# Designing a nanobody against the growth inhibitor PemK

The target is the growth inhibitor PemK from Bacteroidota.

Target sequence: MEMNKGDIVLIPFPFTDLSGNKLRPAVILFSKESDIMVCFITSNMKWRDFSDIEIKKTEANGLKVDSVLKVSKIATLDKYLLVGKLGILNSSEIAEMNKILENLLKLK

Starting nanobody, numbered sequentially along the chain: AVQLQASGGGFVQPGGSLRLSCAASGFTGPKVFAGWFRQAPGKEREFVSAIHESSGNTYYADSVKGRFTISRDNSKNTVYLQMNSLRAEDTATYYCAAIFLTSSGSNLYSIYWGQGTQVTVSS

Predicted structure:
Amino acid sequence: MEMNKGDIVLIPFPFTDLSGNKLRPAVILFSKESDIMVCFITSNMKWRDFSDIEIKKTEANGLKVDSVLKVSKIATLDKYLLVGKLGILNSSEIAEMNKILENLLKLK
Amino acid sequence: AVQLQASGGGFVQPGGSLRLSCAASGFTGPKVFAGWFRQAPGKEREFVSAIHESSGNTYYADSVKGRFTISRDNSKNTVYLQMNSLRAEDTATYYCAAIFLTSSGSNLYSIYWGQGTQVTVSS
């Protein structure tokens, strides 16, 4: 499965294997041969901070409810744990995510 | 309750073909994905193929691209996996899976597993 930055995918919860029965959406930050790095999406709108991005549901992103991208909630997973692609962030959402990542990682 | 019945496994020589079927029943809401996973002895369960129900888009693990084809028959609530050019490394228990949105007000999804069907590729 080809995975690109900004893709919204389903991943297992908890993130250790596929033995559980719950999946959550996440955004691909990067992928390489056997690993992916993601940040998580939640429908809990109550816990907002500067590193969060509001994501409206659209046909293109495949989300079923308006949501929050938690840019600071980053994880690395084995690529075989990906279940499927729901959709993709738009270009302005990706640009905002990149700006937040720059600040979180203290890049100049 | 959602039930998934996988069938079609067996013994086959390298280069051979098998077709797996997964019949589903007991749905309480719309299926988002249907797919196939596999688990070889001593390994983690891994993704093989999926179909996104609303778009019809198909997805494949790199190891099976060009050899396996996922398809569906919505009139029978059945998903198929056509496996061609089988190799020894395809030997595994194959599980079908269906993915539903857990509730309409969330982004939490549930995956339901069928019983496995054994595929053995050996000369």

The structures and outcomes described here are computed rather than measured, so every effect on binding should be read as a prediction.

## CDR1 and CDR3 at the hydrophobic surface

The first variant combines F33L in CDR1 with I111T in CDR3, and it ranks far lower than the starting design, which remains the parent sequence. In the parent, binder Phe33 lies against target Leu10, Gly84 and Leu86. Binder Ile111 rests on target Asn21 and Leu23 and shares a backbone hydrogen bond with Asn21. The variant cannot be placed reliably on the target. Both substitutions remove nonpolar surface, a plausible cost beside these leucines, but their effects cannot be separated.

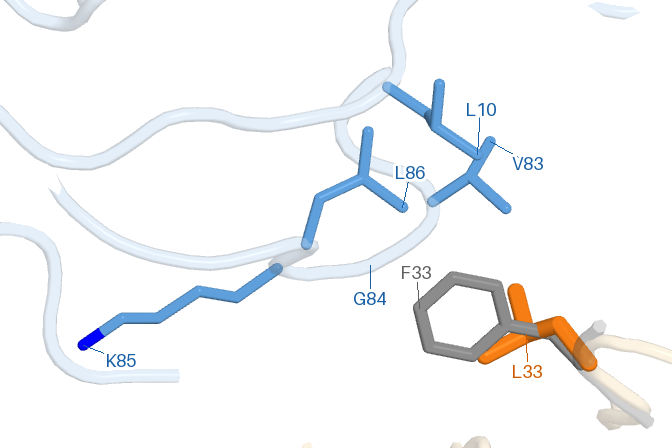
F33L is overlaid on the parent's pose near target Leu10, Gly84 and Leu86, with the old side chain gray, the new one orange and target residues blue. These views use one predicted model apiece and draw its polar contacts as dashes; the discussion ignores those that don't recur across predictions.

With L108V in CDR3, the ranking is about the same, and the parent sequence is kept. Binder Leu108 leans on target Lys22 and Arg24, whereas the shorter valine only grazes Lys22 and Leu23. Nonpolar contact with these basic side chains appears to contribute little.

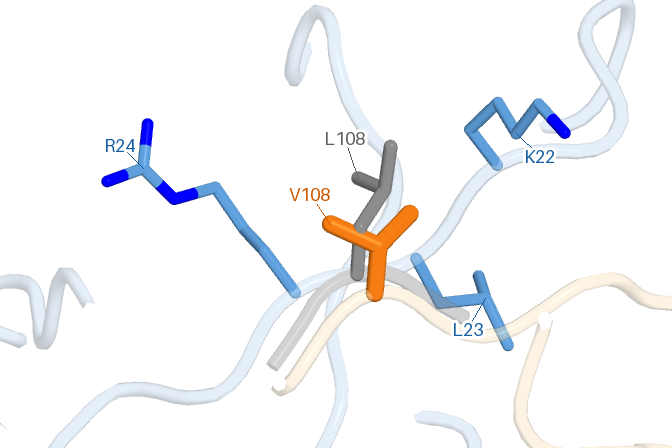
L108V is shown beside target Lys22, Leu23 and Arg24.

Together, F33N, I99V, N107Y and Y109I give a far poorer predicted binder. In the parent, binder Ile99 contacts target Leu23 and Val83, while binder Asn107 sits against target Pro25 and hydrogen-bonds to Ser67. Binder Tyr109 covers target Leu10, Leu23 and Leu86 and pairs its backbone with that of Leu23. No dependable arrangement emerges once these residues and Phe33 change together, so the loss cannot be assigned to one position.

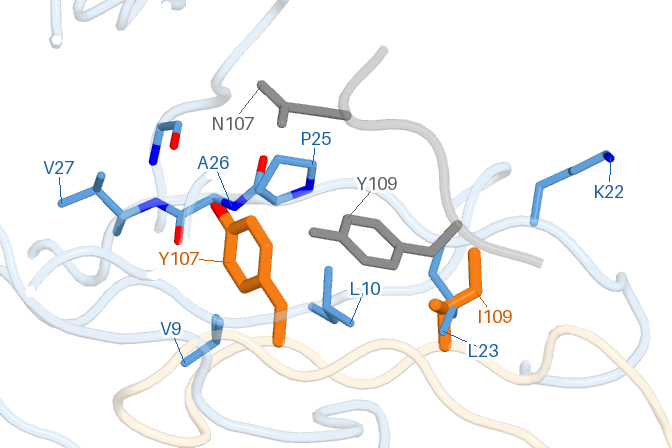
Y109I and N107Y are superimposed on the parent's pose near target Leu10, Leu23 and Pro25.

The variant carrying F33Y, Y109L, S110T and I111L ranks far lower. It alters binder Ser110, which hydrogen-bonds to target Lys22, and both flanking residues, whose backbones pair with target Leu23 and Asn21. Its own contacts are uncertain. Although the substitutions are chemically modest, the result suggests that side-chain shape matters somewhere in this group.

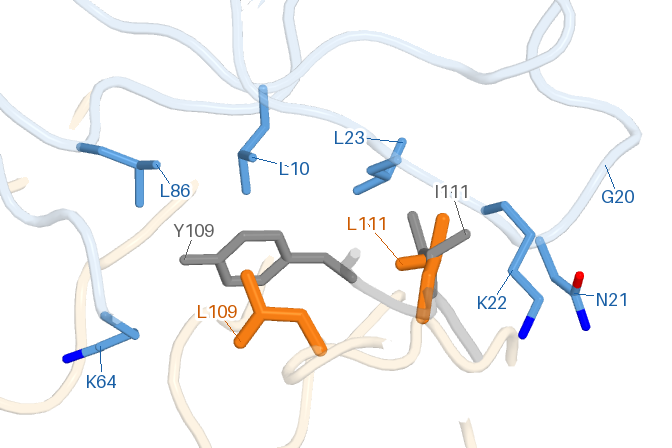
Y109L and I111L are laid onto the parent's pose beside target Leu10, Asn21, Leu23 and Leu86.

On its own, Y109W makes a far poorer predicted binder. Binder Tyr109 fits against target Leu10, Leu23 and Leu86, but the tryptophan variant has no well-defined placement. Because nothing else changes, the loss belongs to position 109. An aromatic ring is evidently not enough, and the broad, rigid indole may fit poorly among the leucines.

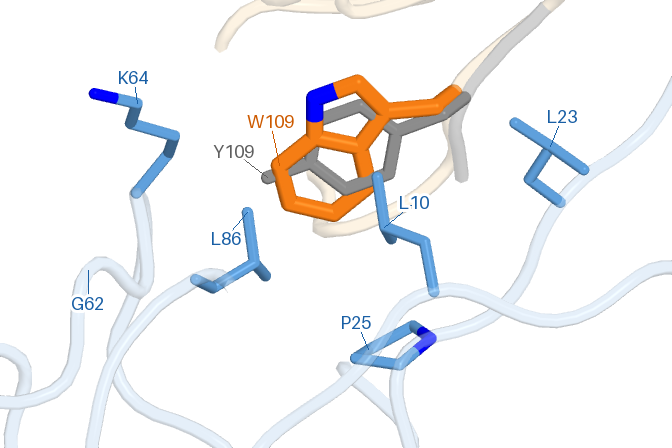
Y109W is shown among target Leu10, Leu23, Pro25 and Leu86.

## The CDR3 loop and its neighbors

Combining A50P, L101R, N107Y and L108F ranks lower than the parent sequence. Binder Ala50 originally brushes target Val83, and binder Leu101 lies along target Lys64. The new contacts cannot be read with confidence. Arginine could repel that lysine, proline could strain the nanobody's backbone, and tyrosine could forfeit the hydrogen bond to target Ser67, but none of these possibilities is isolated.

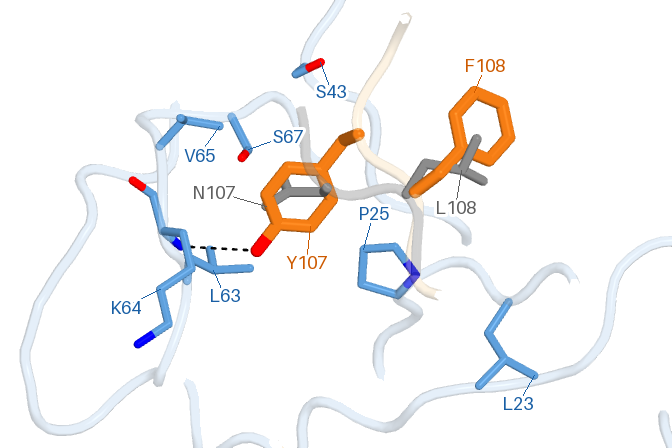
N107Y and L108F appear with target Leu23, Pro25, Lys64 and Ser67.

A variant with F33A, G105H, N107E and Y109M ranks far lower. Binder Gly105 makes only glancing contact with target Ser43 and Val65, whereas the rings of Phe33 and Tyr109 both meet target Leu10 and Leu86. Removing those rings is a plausible cause, although there is no trustworthy model of the variant complex to confirm it.

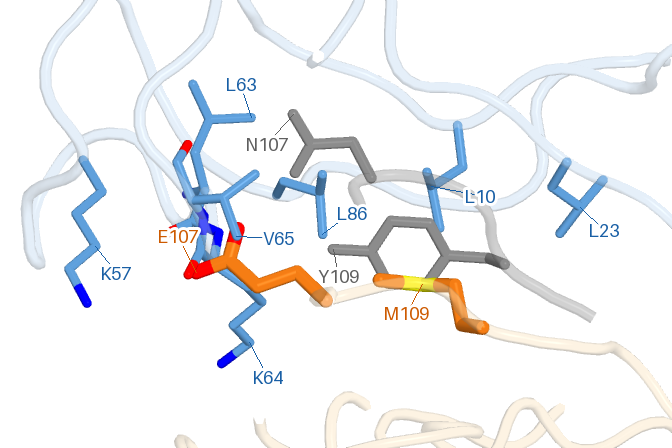
Y109M and N107E are overlaid on the parent's pose near target Leu10, Leu23, Lys64 and Val65.

The single substitution Y109K yields a far poorer predicted binder, with no settled position on the target. Lysine replaces the flat ring lying on target Leu10, Leu23 and Leu86 with a flexible, charged chain. Taken with Y109W, this suggests that the site prefers tyrosine's particular size and shape.

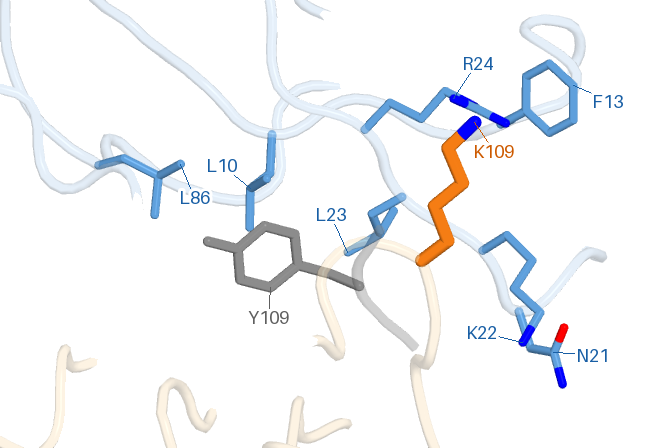
Y109K is placed on the parent's pose beside target Leu10, Leu23 and Leu86.

When F33S, Y59L, L108Y and I111A are made together, the variant ranks far lower. In the parent's CDR2, Tyr59 rests against target Met1 and Lys85. Shortening it along with binder Phe33 and Ile111 probably thins the interface across all the CDRs, though the resulting geometry is unresolved.

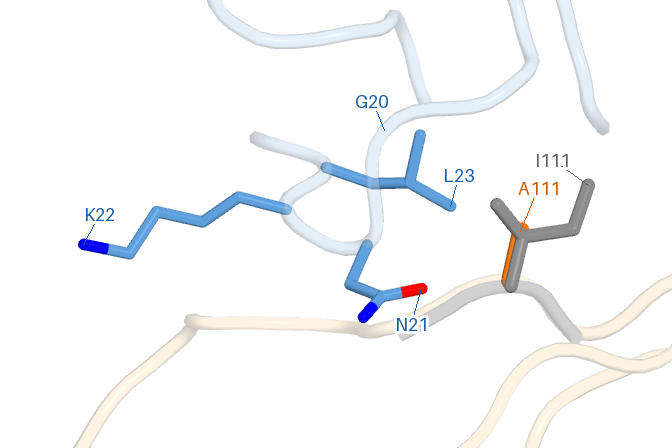
I111A is shown next to target Gly20, Asn21, Lys22 and Leu23.

The set G105W, S106Y, L108W and Y109D produces a far poorer predicted binder, for which no convincing complex is found. Binder Gly105 and Ser106 only skim target Ser43 and Val65, but light contact need not mean there is room for large rings. Aspartate also puts a charge where Tyr109 meets the target's leucines, which might be enough to account for the loss.

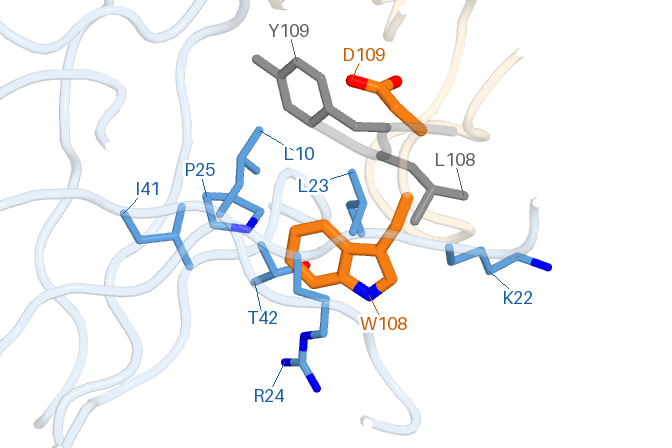
Y109D and L108W appear with target Leu10, Lys22, Leu23 and Arg24.

S106T leaves the ranking essentially unchanged, so the starting design is still the parent sequence. Binder Ser106 lightly touches target Ser43 and Val65, and threonine is just as loosely engaged with Lys64 and Val65. This edge of the interface seems to accept an extra methyl group without benefiting from it.

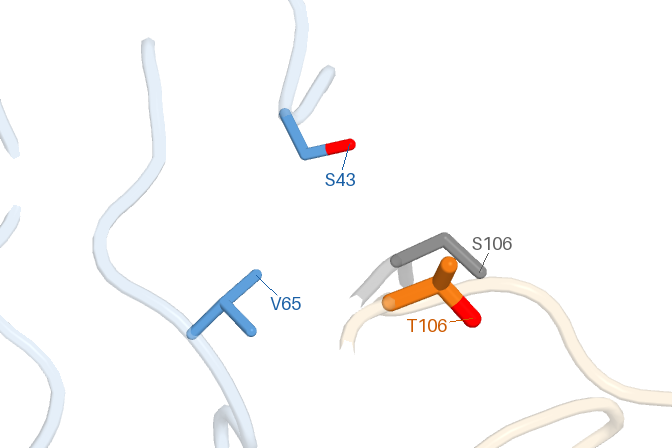
S106T is shown near target Ser43 and Val65.

Made alone, I99V ranks higher, and this variant becomes the parent sequence. Binder Ile99 reaches target Leu23 and Val83, while the smaller valine keeps only Leu23. The contacts do not explain the gain, although a shorter branched side chain might let its neighbors settle differently. The same substitution appears earlier in a variant that ranks far lower, which shows how a group can conceal a favorable member.

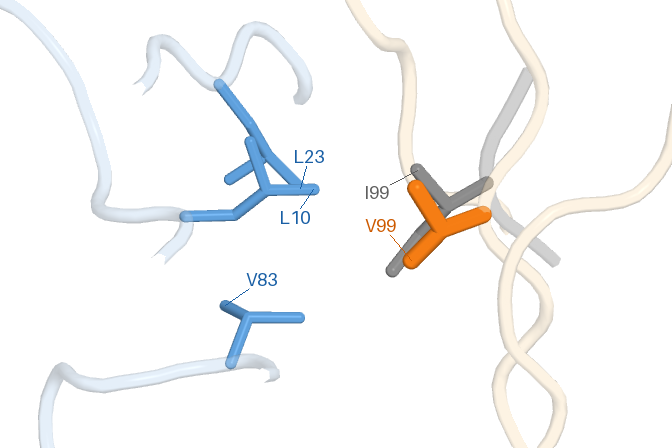
I99V is shown with target Leu10, Leu23 and Val83.

## The rim around the hydrophobic surface

Adding F33W and L101D gives a poorer predicted binder than the new parent sequence. In that parent, binder Phe33 contacts target Leu10, Gly84, Lys85 and Leu86, whereas tryptophan meets only Val83. Binder Asp101 stays against target Lys64, as leucine does, and adds a salt bridge. That lysine also gains hydrogen bonds with the backbone of binder Ser103, Ser106 and Leu108, but binder Tyr60 loses its backbone bond to target Met1. The new polar contacts apparently fail to offset what is lost elsewhere.

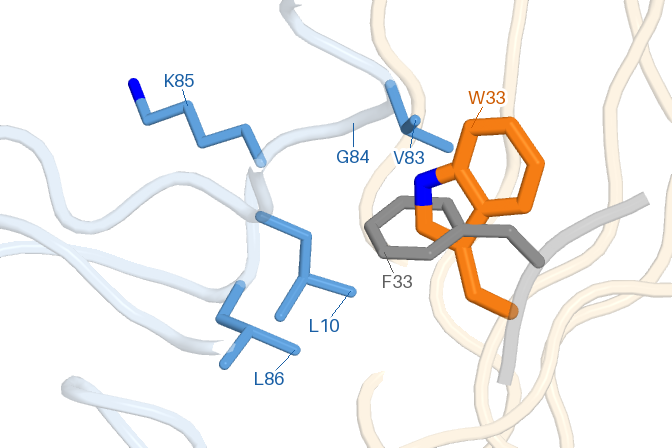
F33W appears beside target Leu10, Val83, Gly84, Lys85 and Leu86.

The pair H52N and L108D ranks higher, and both substitutions join Val99 in the parent sequence. Binder His52 scarcely reaches target Lys85 and Leu86, but asparagine hydrogen-bonds to the Lys85 backbone. Binder Leu108, which by now only brushes target Leu23, gives way to an aspartate that forms a salt bridge with target Arg24. Each exchanges a marginal contact for a complementary polar one, so either or both may supply the gain.

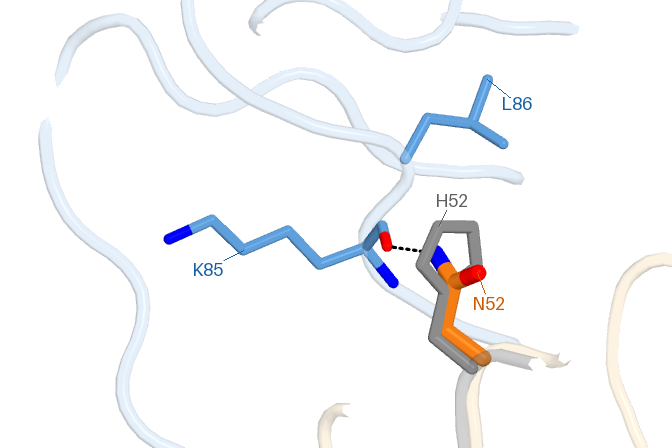
H52N is shown with target Lys85 and Leu86.

With F33L, S55G, S110A and I111D, the nanobody is a far poorer predicted binder. In the parent, binder Ser55 has no persistent target contact and Ser110 now only grazes target Asn21. Binder Ile111, however, lies against target Asn21, Leu23 and Val83. The variant's placement is uncertain, but a carboxylate in that largely nonpolar setting is likely to be costly, and losing the Phe33 ring may contribute.

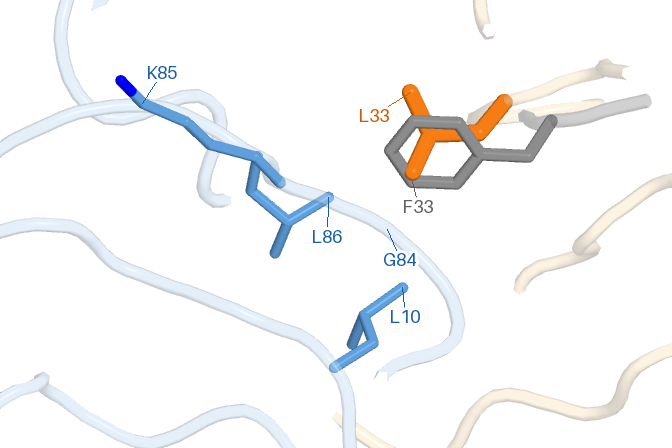
F33L is shown near target Leu10, Gly84, Lys85 and Leu86.

The combination F33Y, L101Q, Y109R and S110F ranks lower. Binder Tyr33 gains a hydrogen bond to the target Lys85 backbone but gives up Leu10 and Leu86, while binder Gln101 stays beside target Lys64. Binder Arg109 preserves the contacts with target Leu10 and Leu23, including the backbone pairing, and also reaches Lys64 and hydrogen-bonds to the Gly62 backbone. Binder Phe110 covers target Asn21 and Lys22. Elsewhere, binder Asn107 and Asp108 gain contacts, while framework Phe37 leaves target Leu18 and Val83. The lost hydrophobic packing may outweigh the additions, but the contacts give no clear cause.

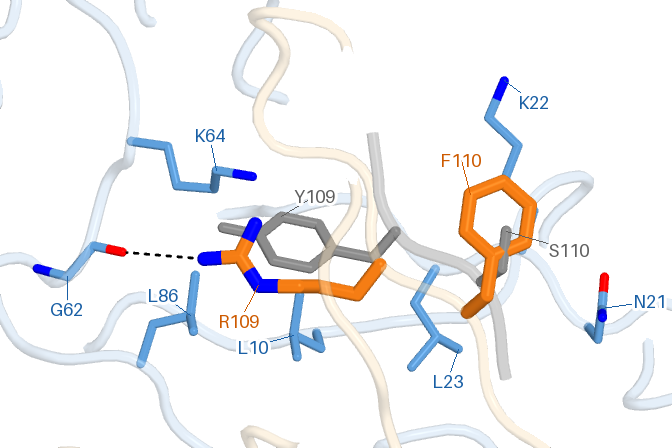
Y109R and S110F appear with target Leu10, Asn21, Lys22, Leu23, Gly62 and Lys64.

Introducing F33I, S54D, Y59Q and S110E gives a better predicted binder, which becomes the parent sequence. Where the serines make only faint contact, binder Asp54 forms a salt bridge with target Lys64, and binder Glu110 forms one with target Lys22 while resting on Asn21. Binder Gln59 remains against target Met1 and Lys85 but lacks tyrosine's hydrogen bond to the Lys85 backbone. Binder Ile33 retains only target Gly84, and binder Tyr109 gains target Pro25.

Charge pairing is a plausible source of the improvement, although no substitution is tested separately. Binder Phe37 again loses target Leu18 and Val83, so neither that loss nor reduced packing at position 33 necessarily lowers a variant's rank.

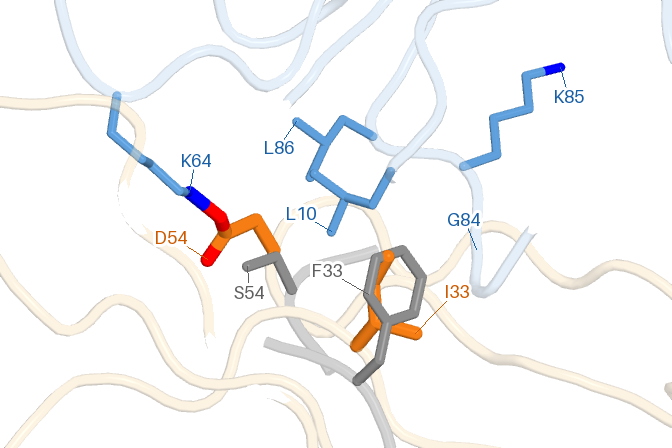
F33I and S54D are shown with target Leu10, Lys64, Gly84, Lys85 and Leu86.

## The complete interface

The best design overall carries F33I, H52N, S54D, Y59Q, I99V, L108D and S110E. It ranks far higher than the starting nanobody, and its interface is predicted with moderate confidence.

Final sequence: AVQLQASGGGFVQPGGSLRLSCAASGFTGPKVIAGWFRQAPGKEREFVSAINEDSGNTQYADSVKGRFTISRDNSKNTVYLQMNSLRAEDTATYYCAAVFLTSSGSNDYEIYWGQGTQVTVSS

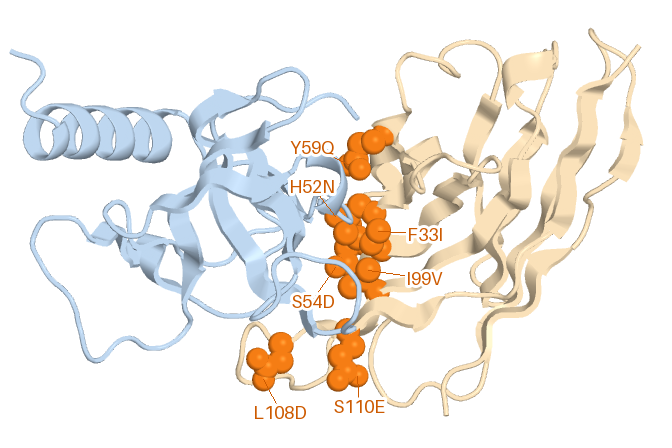
The whole final complex shows the target in pale blue and the binder in pale orange, with side chains that differ from the start as orange spheres.

The predictions favor a binder with a hydrophobic center built on CDR3. Binder Tyr109 covers target Leu10, Leu23 and Pro25, while branched nonpolar side chains, Val99 and Ile111, gather around target Leu23. Backbone hydrogen bonds from binder positions 109 and 111 align the loop with target Leu23 and Asn21, and binder Asn107 adds a hydrogen bond to target Ser67.

Around this center, the models favor acidic side chains facing the target's basic residues: binder Asp54 opposite Lys64, Asp108 opposite Arg24 and Glu110 opposite Lys22. Amides suit the CDR2 side, where binder Asn52 hydrogen-bonds to the backbone of target Lys85 and Leu86, and binder Gln59 lies against target Met1 and Lys85. These preferences, like the tolerance for isoleucine at binder position 33, come from substitutions made in groups.

The clearest thing to avoid is replacing binder Tyr109, since every variant that does so ranks lower. With less certainty, the predictions also disfavor small or polar residues at binder positions 33 and 111, and added aromatic bulk across positions 105 to 108. The best predicted binder keeps the tyrosine and its paired backbone in place and matches the positive charges around them.